A tryptophan is the most distinctive residue in this site on a DUF4265 domain-containing protein from Actinomycetaceae. It belongs to a mostly helical surface that mixes hydrophobic side chains with many aspartates and glutamates. All structures and binding effects described here are predicted, and none has been measured.

Target sequence: MRVYFPALSSDLGEEQISLRQAFVAVPSPDMGREDVEVLEDDAQVEAALASLILLRDAPTHAYARIVLATDIQTDAVPSGTGVLEVNNVRCDWNDVVAILADDGETSEQVRRVIEADDQDQADHAISDLWEFPLQWFDVSERDALRKILK

Starting binder sequence: SEERREALRRRMGMAILLMFALAEMMRQPESEEEREESEEEVRELMAMLRKRFREARREMRELARAQ

This is the structural model for those sequences.
Amino acid sequence: MRVYFPALSSDLGEEQISLRQAFVAVPSPDMGREDVEVLEDDAQVEAALASLILLRDAPTHAYARIVLATDIQTDAVPSGTGVLEVNNVRCDWNDVVAILADDGETSEQVRRVIEADDQDQADHAISDLWEFPLQWFDVSERDALRKILK
Amino acid sequence: SEERREALRRRMGMAILLMFALAEMMRQPESEEEREESEEEVRELMAMLRKRFREARREMRELARAQ
Repeated sequence: MRVYFPALSSDLGEEQISLRQAFVAVPSPDMGREDVEVLEDDAQVEAALASLILLRDAPTHAYARIVLATDIQTDAVPSGTGVLEVNNVRCDWNDVVAILADDGETSEQVRRVIEADDQDQADHAISDLWEFPLQWFDVSERDALRKILK
Repeated sequence: SEERREALRRRMGMAILLMFALAEMMRQPESEEEREESEEEVRELMAMLRKRFREARREMRELARAQ
């Protein structure tokens, strides 16, 4: 199944990825292909939000949303449908099929979200940031991406 | 409408501010029992805030497509 893990720029340079809460889209049986695609986007948004929360707690990292799209088999997913939380499941780089990340051009917008302290700052910052889609990177590009983000 | 877009931006901004505040609360629990209880409550609130954020974002995209 496709599980989305939030990440920090330091993970891109490590052999072992830190253990974090992740997110999975579990479609209901009556969903069509378009509904499943929307649900997958929702899971990616939840992981991207989680990456911003990680980043606010780790201000020495590059200002970028980073989401690892992984294919893993686990029975740790709770029962139900929708965007579900996956806890205590580690992935490694062999599980990662794509890195969804900001490419450095959006670092100022990410910084404004992280540093927002009031409603006006947050409203403008979040609106600006979410006009930029995450970019798709192949796993073989992770070292290059880490250097771009630095 | 412009007013509706502004309201949705506010919902997204409020959601992220509350998520940041909630994460700050988790960093320094006072006791082991208090830590266990607050972790469950924080998880539930965090999930609700993430859901509110993505719902507002989806509605914002729908408004943009309707133009």

The binder is a 67-residue miniprotein that meets the target with two helices. Each mutant is made from the template, meaning the best design so far, and is compared with it. The starting binder is the first template.

## Mutant 1

What does L17I do in the binder's first helix?

Result: Predicted binding is essentially unchanged, so the template stays. Isoleucine rests against target A116, D118 and A122 just as leucine does, which suggests that this spot accepts either branched shape.

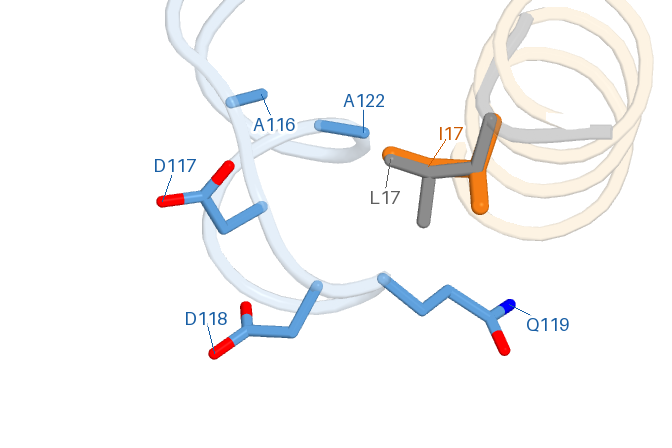
L17I is shown with the old side chain in gray, the new one in orange, and target residues including A116, D118 and A122 in blue. These views use one predicted model apiece and draw its polar contacts as dashes; the discussion ignores those that don't recur across predictions.

## Mutant 2

How do R9T, M19V, A23M and R50N fare together?

Result: The mutant is predicted to bind far worse, and it cannot be placed reliably on the target. In the template, binder R9 hydrogen-bonds to target S127, M19 lies against L49 and I53, and R50 forms salt bridges with E46 and E85. Shortening these side chains could undo any of those contacts.

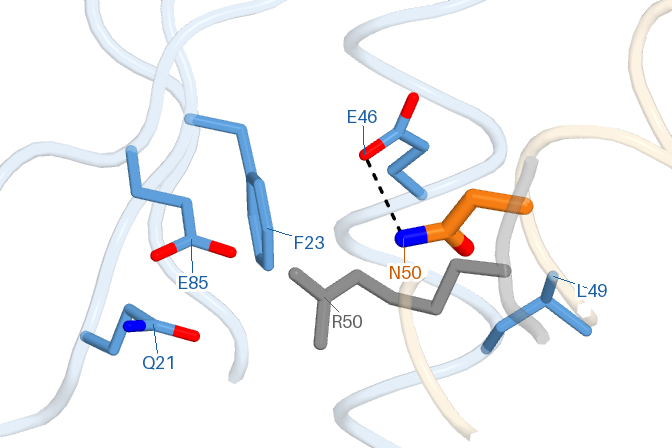
R50N is shown with target F23, E46, L49 and E85.

## Mutant 3

What happens when G13T adds a side chain to the first helix?

Result: The modelled interface deteriorates sharply. Threonine presses on target A122, D123 and I126, which glycine only brushes. Meanwhile, binder F53 loses target I126, and binder R54 loses its salt bridge to D42. Glycine probably allows a close approach that the branched side chain disturbs.

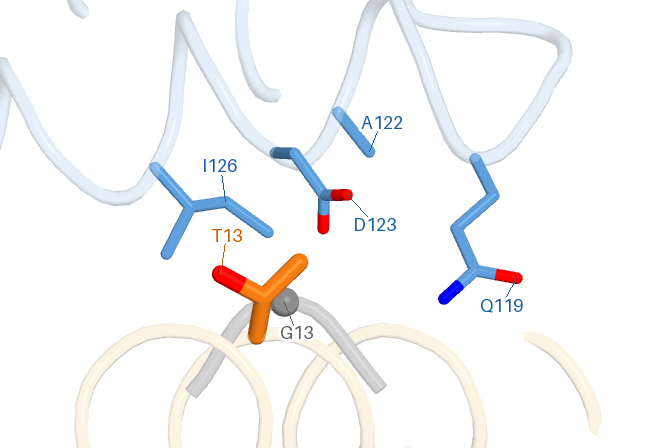
G13T appears beside target Q119, A122, D123 and I126.

## Mutant 4

What follows from M19W, F20W, M46V and R54M?

Result: The set is expected to hurt greatly. Both tryptophans keep the old hydrophobic partners, and W20 adds a hydrogen bond to the backbone of target V113. However, binder V46 hardly reaches target I53, M54 cannot form the salt bridges to D42 and E46, and R27 parts from D57. No single replacement can be blamed.

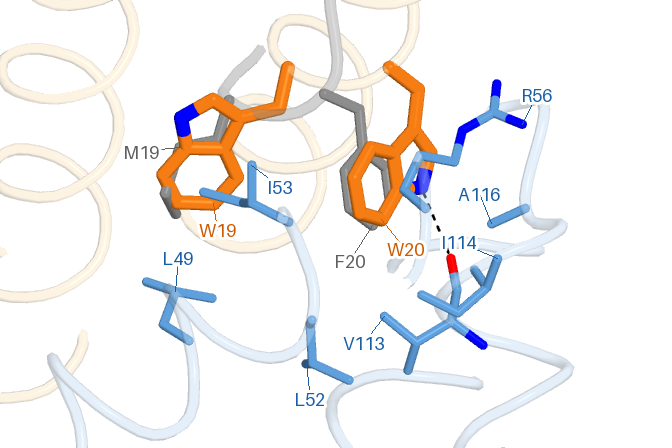
F20W and M19W are drawn with target L49, I53, R56, V113 and I114.

## Mutant 5

How does the binder respond to R10I, M12W and R50M?

Result: It is predicted to bind much worse. Binder W12 gains packing against target I126, S127 and W130, while I10 keeps the backbone hydrogen bond to Q119 but loses D123. Binder M50 still meets target F23 and E46, but has no charge to pair with E46 and E85, a plausible cause of the decline.

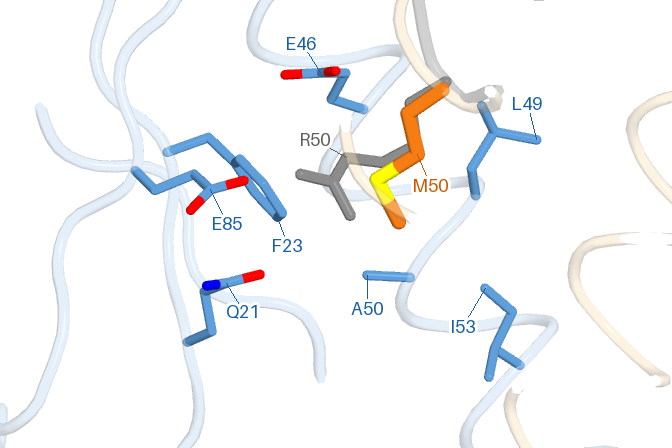
R50M is shown among target F23, E46, A50 and E85.

## Mutant 6

What is the effect of L17R, F20W and R27A?

Result: The modelled interface is about as good as before, and the template is kept. Binder R17 trades leucine's packing for contact with target Q119 and a salt bridge to D123. Binder W20 retains only target I53 and V113, and A27 gives up the salt bridge to D57. Gains and losses may cancel.

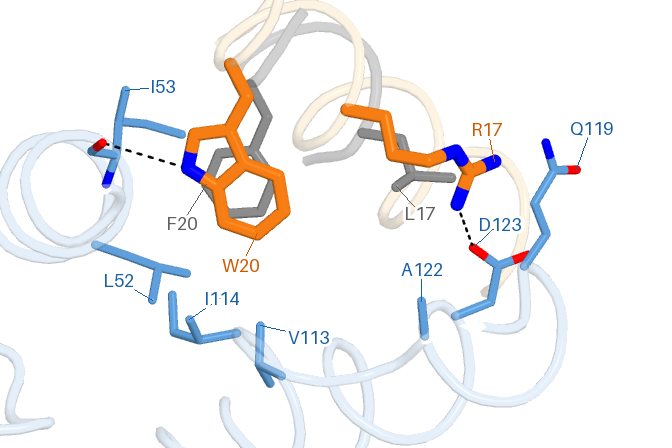
F20W and L17R appear with target I53, V113, Q119 and D123.

## Mutant 7

Where do R9H, R43D, F53S and R58V lead?

Result: They are expected to hurt severely, and no dependable binding arrangement emerges. Binder F53 normally sits against target V45, L49, I126 and W130, a hydrophobic patch that small, polar serine would cover poorly. Removing three arginines, including the R58 that pairs with target D42, may also weaken attraction to this acidic site.

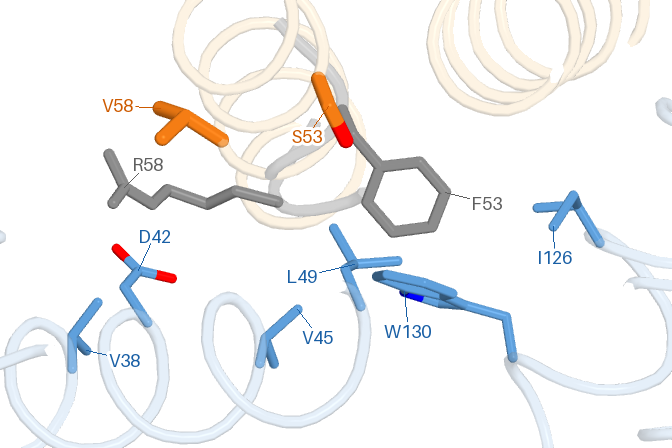
F53S and R58V are shown with target D42, V45, L49, I126 and W130.

## Mutant 8

What does R54A do on its own in the second helix?

Result: The modelled interface improves, and this mutant becomes the template. Alanine keeps contact with target D42 but gives up arginine's salt bridges to D42 and E46. Binder K51 now pairs with target E46 and hydrogen-bonds to the backbone of V83, while binder M12 settles against I126. A small residue at 54 may leave room for the lysine to take over.

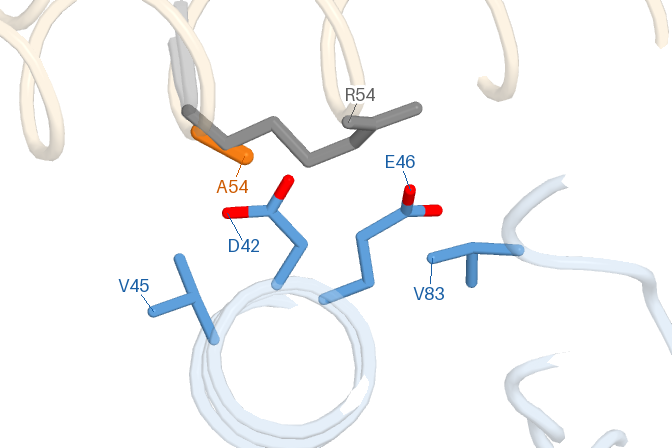
R54A is drawn beside target D42, V45, E46 and V83.

## Mutant 9

What comes of M12R, I16L, P29I and R57A?

Result: The mutant is predicted to bind better, and all four replacements enter the template. Binder R12 keeps the contact with target I126 and adds a hydrogen bond to S127, a good match for arginine's hydrocarbon stem and polar tip. Binder L16 also stays on I126, and I29, in the loop, has no lasting target partner. Binder A57 loses target D41 and V45 and only grazes W130. The new hydrogen bond may contribute, but the credit belongs to the set.

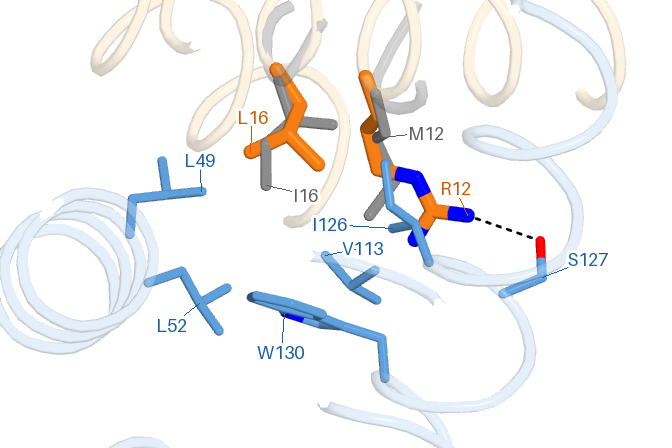
I16L and M12R appear with target V113, I126, S127 and W130.

## Mutant 10

How do R12M, L45M and R61Q affect the template?

Result: The modelled interface deteriorates. Binder M12 touches target I126 and W130 but loses the hydrogen bond to S127. Binder positions 45 and 61 have little or no target contact before or after, so the change at 12 is the likeliest explanation.

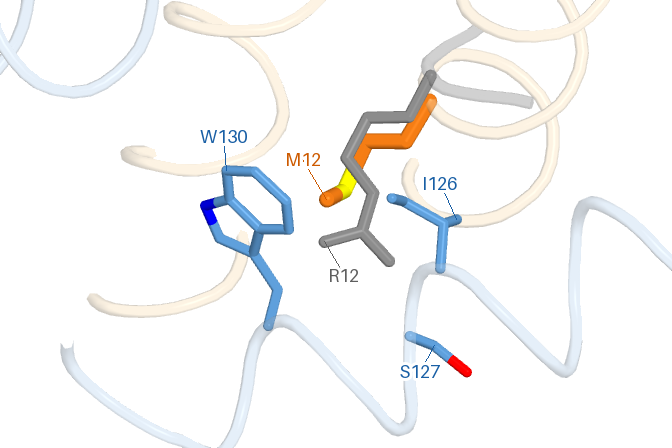
R12M is shown with target I126, S127 and W130.

## Mutant 11

What if A23I, R27D, A47V and F53A are combined?

Result: The combination is expected to hurt badly. Binder I23 gains packing on target I53 and D57, and V47 gains E85. Against that, binder A53 all but abandons the patch of V45, L49, I126 and W130, and D27 puts a negative charge beside target D57. Lost hydrophobic cover and charge repulsion probably outweigh the gains.

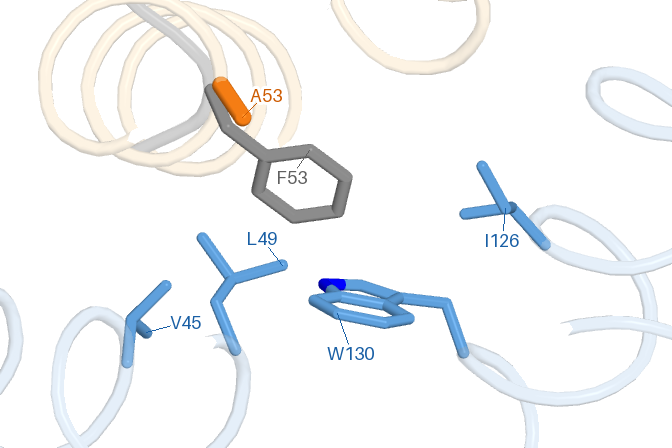
F53A is drawn with target V45, L49, I126 and W130.

## Mutant 12

What do L18G, S38V and R52M do together?

Result: They are expected to help, and all three are carried into the template. None of these binder positions has a persistent target contact before or after. Elsewhere, binder R43 gains a salt bridge to target E85, and binder M14 draws away from Q119. The contacts do not clearly explain the improvement.

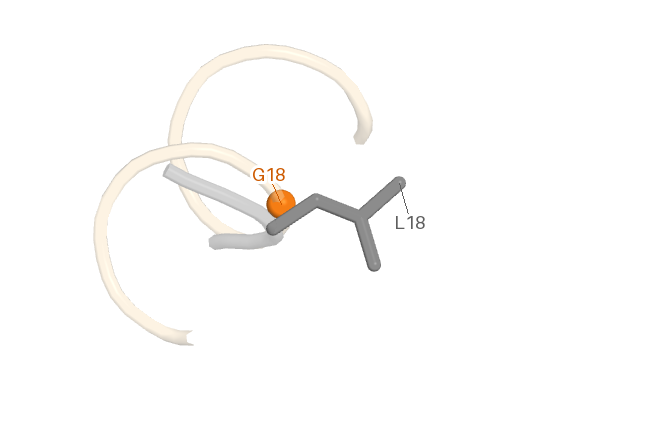
L18G is shown with no target residue near enough to draw.

## Mutant 13

How does R58N fare alone?

Result: This mutant is predicted to bind worse. Binder R58 lies against target V38 and forms a salt bridge with D42, whereas asparagine offers only a hydrogen bond to D42. The position seems to benefit from arginine's reach and positive charge.

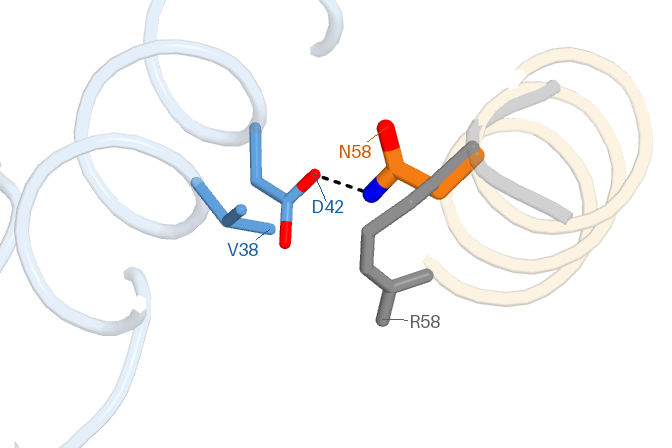
R58N appears beside target V38 and D42.

## Mutant 14

What happens when R50N is the only replacement?

Result: The modelled interface deteriorates greatly, and the binder sits differently on the target. Binder R50 lies along target F23, E46 and L49, pairing its charge with E46 and E85. In the new arrangement, N50 instead touches target W136 and hydrogen-bonds to its backbone. Arginine therefore appears to anchor the original placement, and its loss could be enough to account for mutant 2.

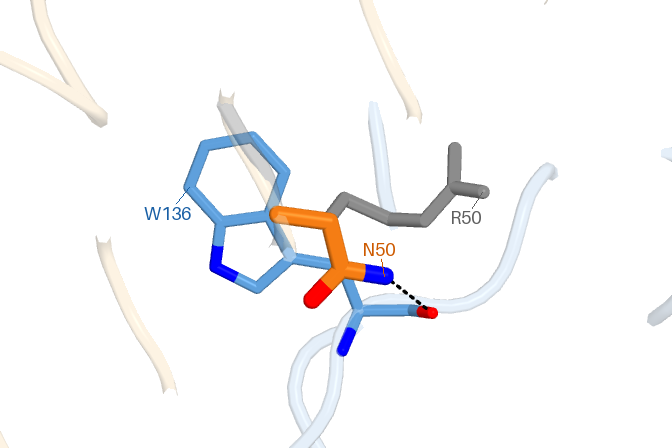
R50N is shown near target W136, with the old binder superimposed on the new placement.

## Mutant 15

What is the outcome of L16F, F53Y and R58P?

Result: The mutant is predicted to bind far worse, with no trustworthy position on the target. Binder L16 and F53 both touch target I126 in the template, so enlarging both may crowd that patch. Proline removes the charge that pairs with target D42 and may distort the second helix. These effects cannot be separated here.

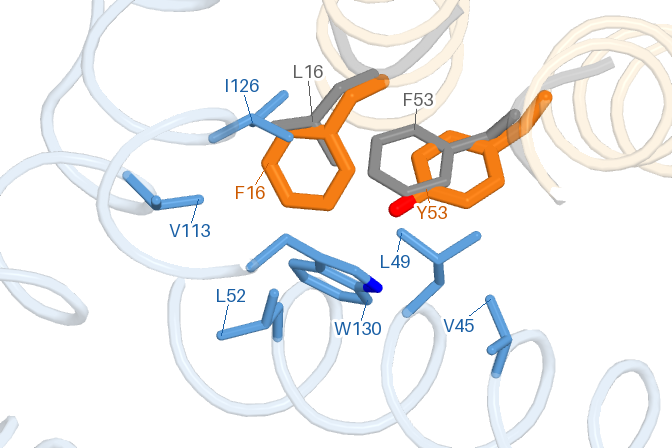
F53Y and L16F are drawn with target V45, L49, V113, I126 and W130.

## Mutant 16

How does the template take R12M, I29M, K51R and M60L?

Result: These replacements are expected to hurt. Binder M12 again exchanges the hydrogen bond to target S127 for contact with W130. Binder R51, though still positive, loses lysine's salt bridge to target E46 and its hydrogen bond to the V83 backbone. Either loss could matter, while binder positions 29 and 60 remain off the interface.

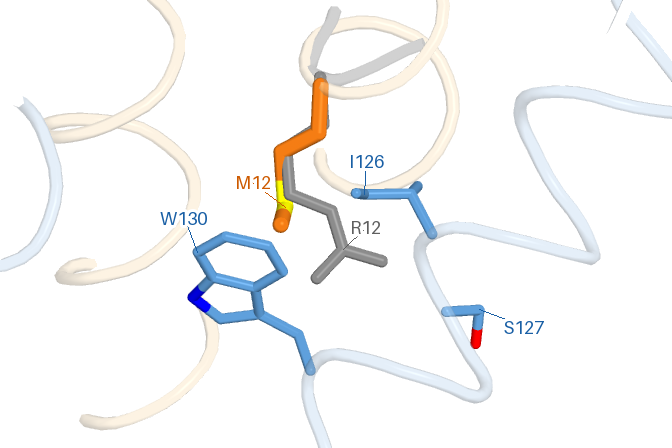
R12M appears alongside target I126, S127 and W130.

## Mutant 17

What follows from R27V, R43V and R50F?

Result: The modelled interface deteriorates steeply. Binder F50 packs broadly across target F23, E46, L49, A50 and I53, but cannot form arginine's salt bridges. The valines at 27 and 43 lose target D57 and E85, respectively. Neither the extra packing nor a new pairing of binder K51 with E85 seems to compensate.

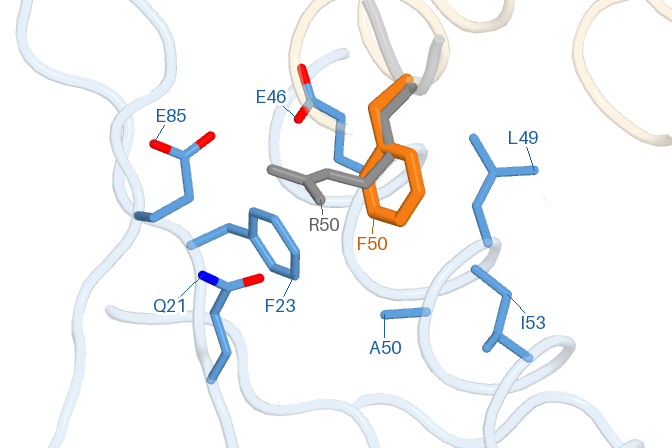
R50F is shown among target F23, E46, L49, I53 and E85.

## Mutant 18

What do R12M, M14E, K51R and R61Q change?

Result: The binder is predicted to bind worse. As in mutant 16, binder position 12 loses its hydrogen bond to target S127, and position 51 loses its hold on E46 and V83. Binder E14 only skims target Q119 and D123, where its negative charge may be unfavorable. The repeated pattern points to R12 and K51 without isolating either.

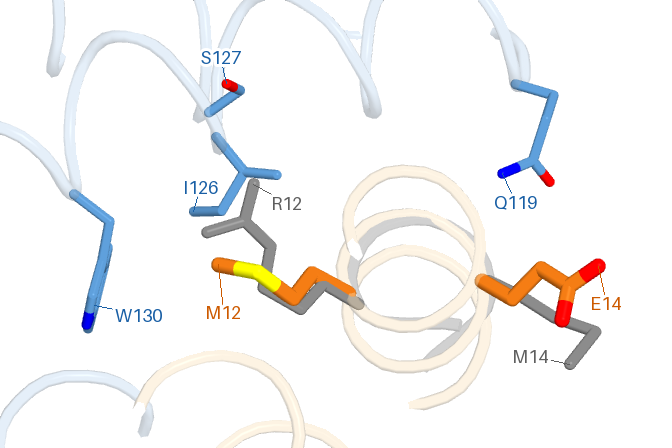
R12M and M14E are drawn with target Q119, I126, S127 and W130.

## Mutant 19

What does M19F do in the first helix?

Result: It is expected to hurt, so the template stays. Phenylalanine meets target L49 and I53 just as methionine does. Elsewhere, binder L16 gains target V113, and binder R43 loses its salt bridge to E85. Flexible, unbranched methionine may fit here better than a rigid ring, though the local contacts do not show why.

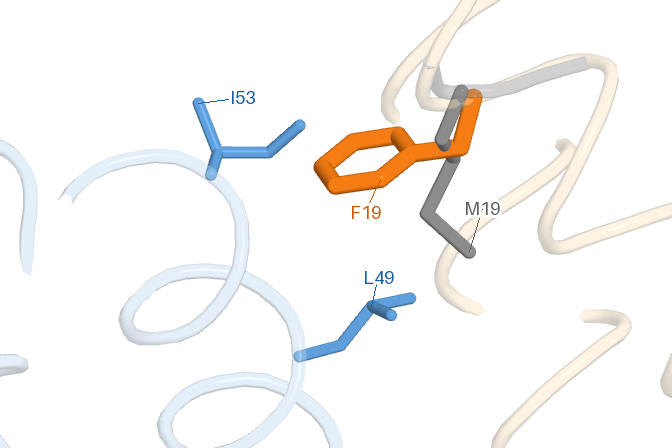
M19F appears against target L49 and I53.

## The overall best

Mutant 12 is the best design, and it is predicted to bind far better than the starting binder, with a confidently modelled interface. It carries M12R, I16L, L18G, P29I, S38V, R52M, R54A and R57A.

Final binder sequence: SEERREALRRRRGMALLGMFALAEMMRQIESEEEREEVEEEVRELMAMLRKMFAEAAREMRELARAQ

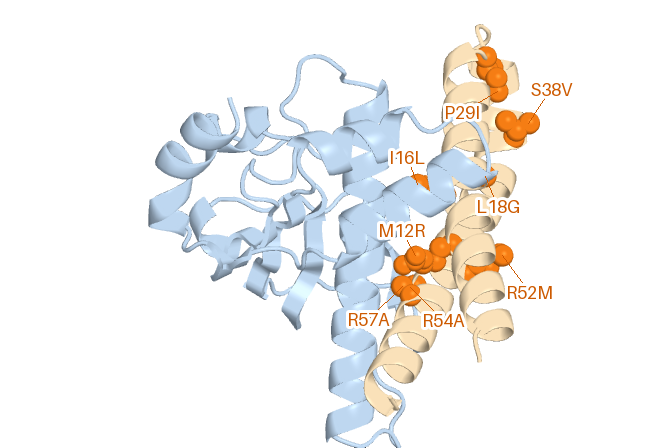
The whole final complex is shown with the target in pale blue, the binder in pale orange, and side chains that differ from the start as orange spheres.

## What does this target want from a binder?

The predictions favor a hydrophobic center bordered by well-placed positive charges. In the center, binder F53 covers target V45, L49, I126 and W130, binder M19 lies on L49 and I53, and binder F20 reaches I53, R56, V113 and I114. Methionine is preferred to phenylalanine at 19. Every mutant that replaces F53 fares much worse, although each carries other changes too. Binder L16 and L17 extend the packing, and isoleucine serves about as well at 17.

Among the charges, the clearest preference is for arginine at binder position 50, facing target E46 and E85, followed by arginine at 58, facing D42. Lysine at 51, for target E46 and V83, and arginine at 12, for I126 and S127, also look favorable, though that evidence comes from combined replacements. Not every salt bridge is worth keeping, since alanine is favored over arginine at binder position 54.

The predictions also favor keeping glycine at binder position 13, where threonine adds contacts yet does much worse. They argue against neutral residues at 50 and 58 and, less directly, against shrinking F53 or placing acidic side chains beside the target's own.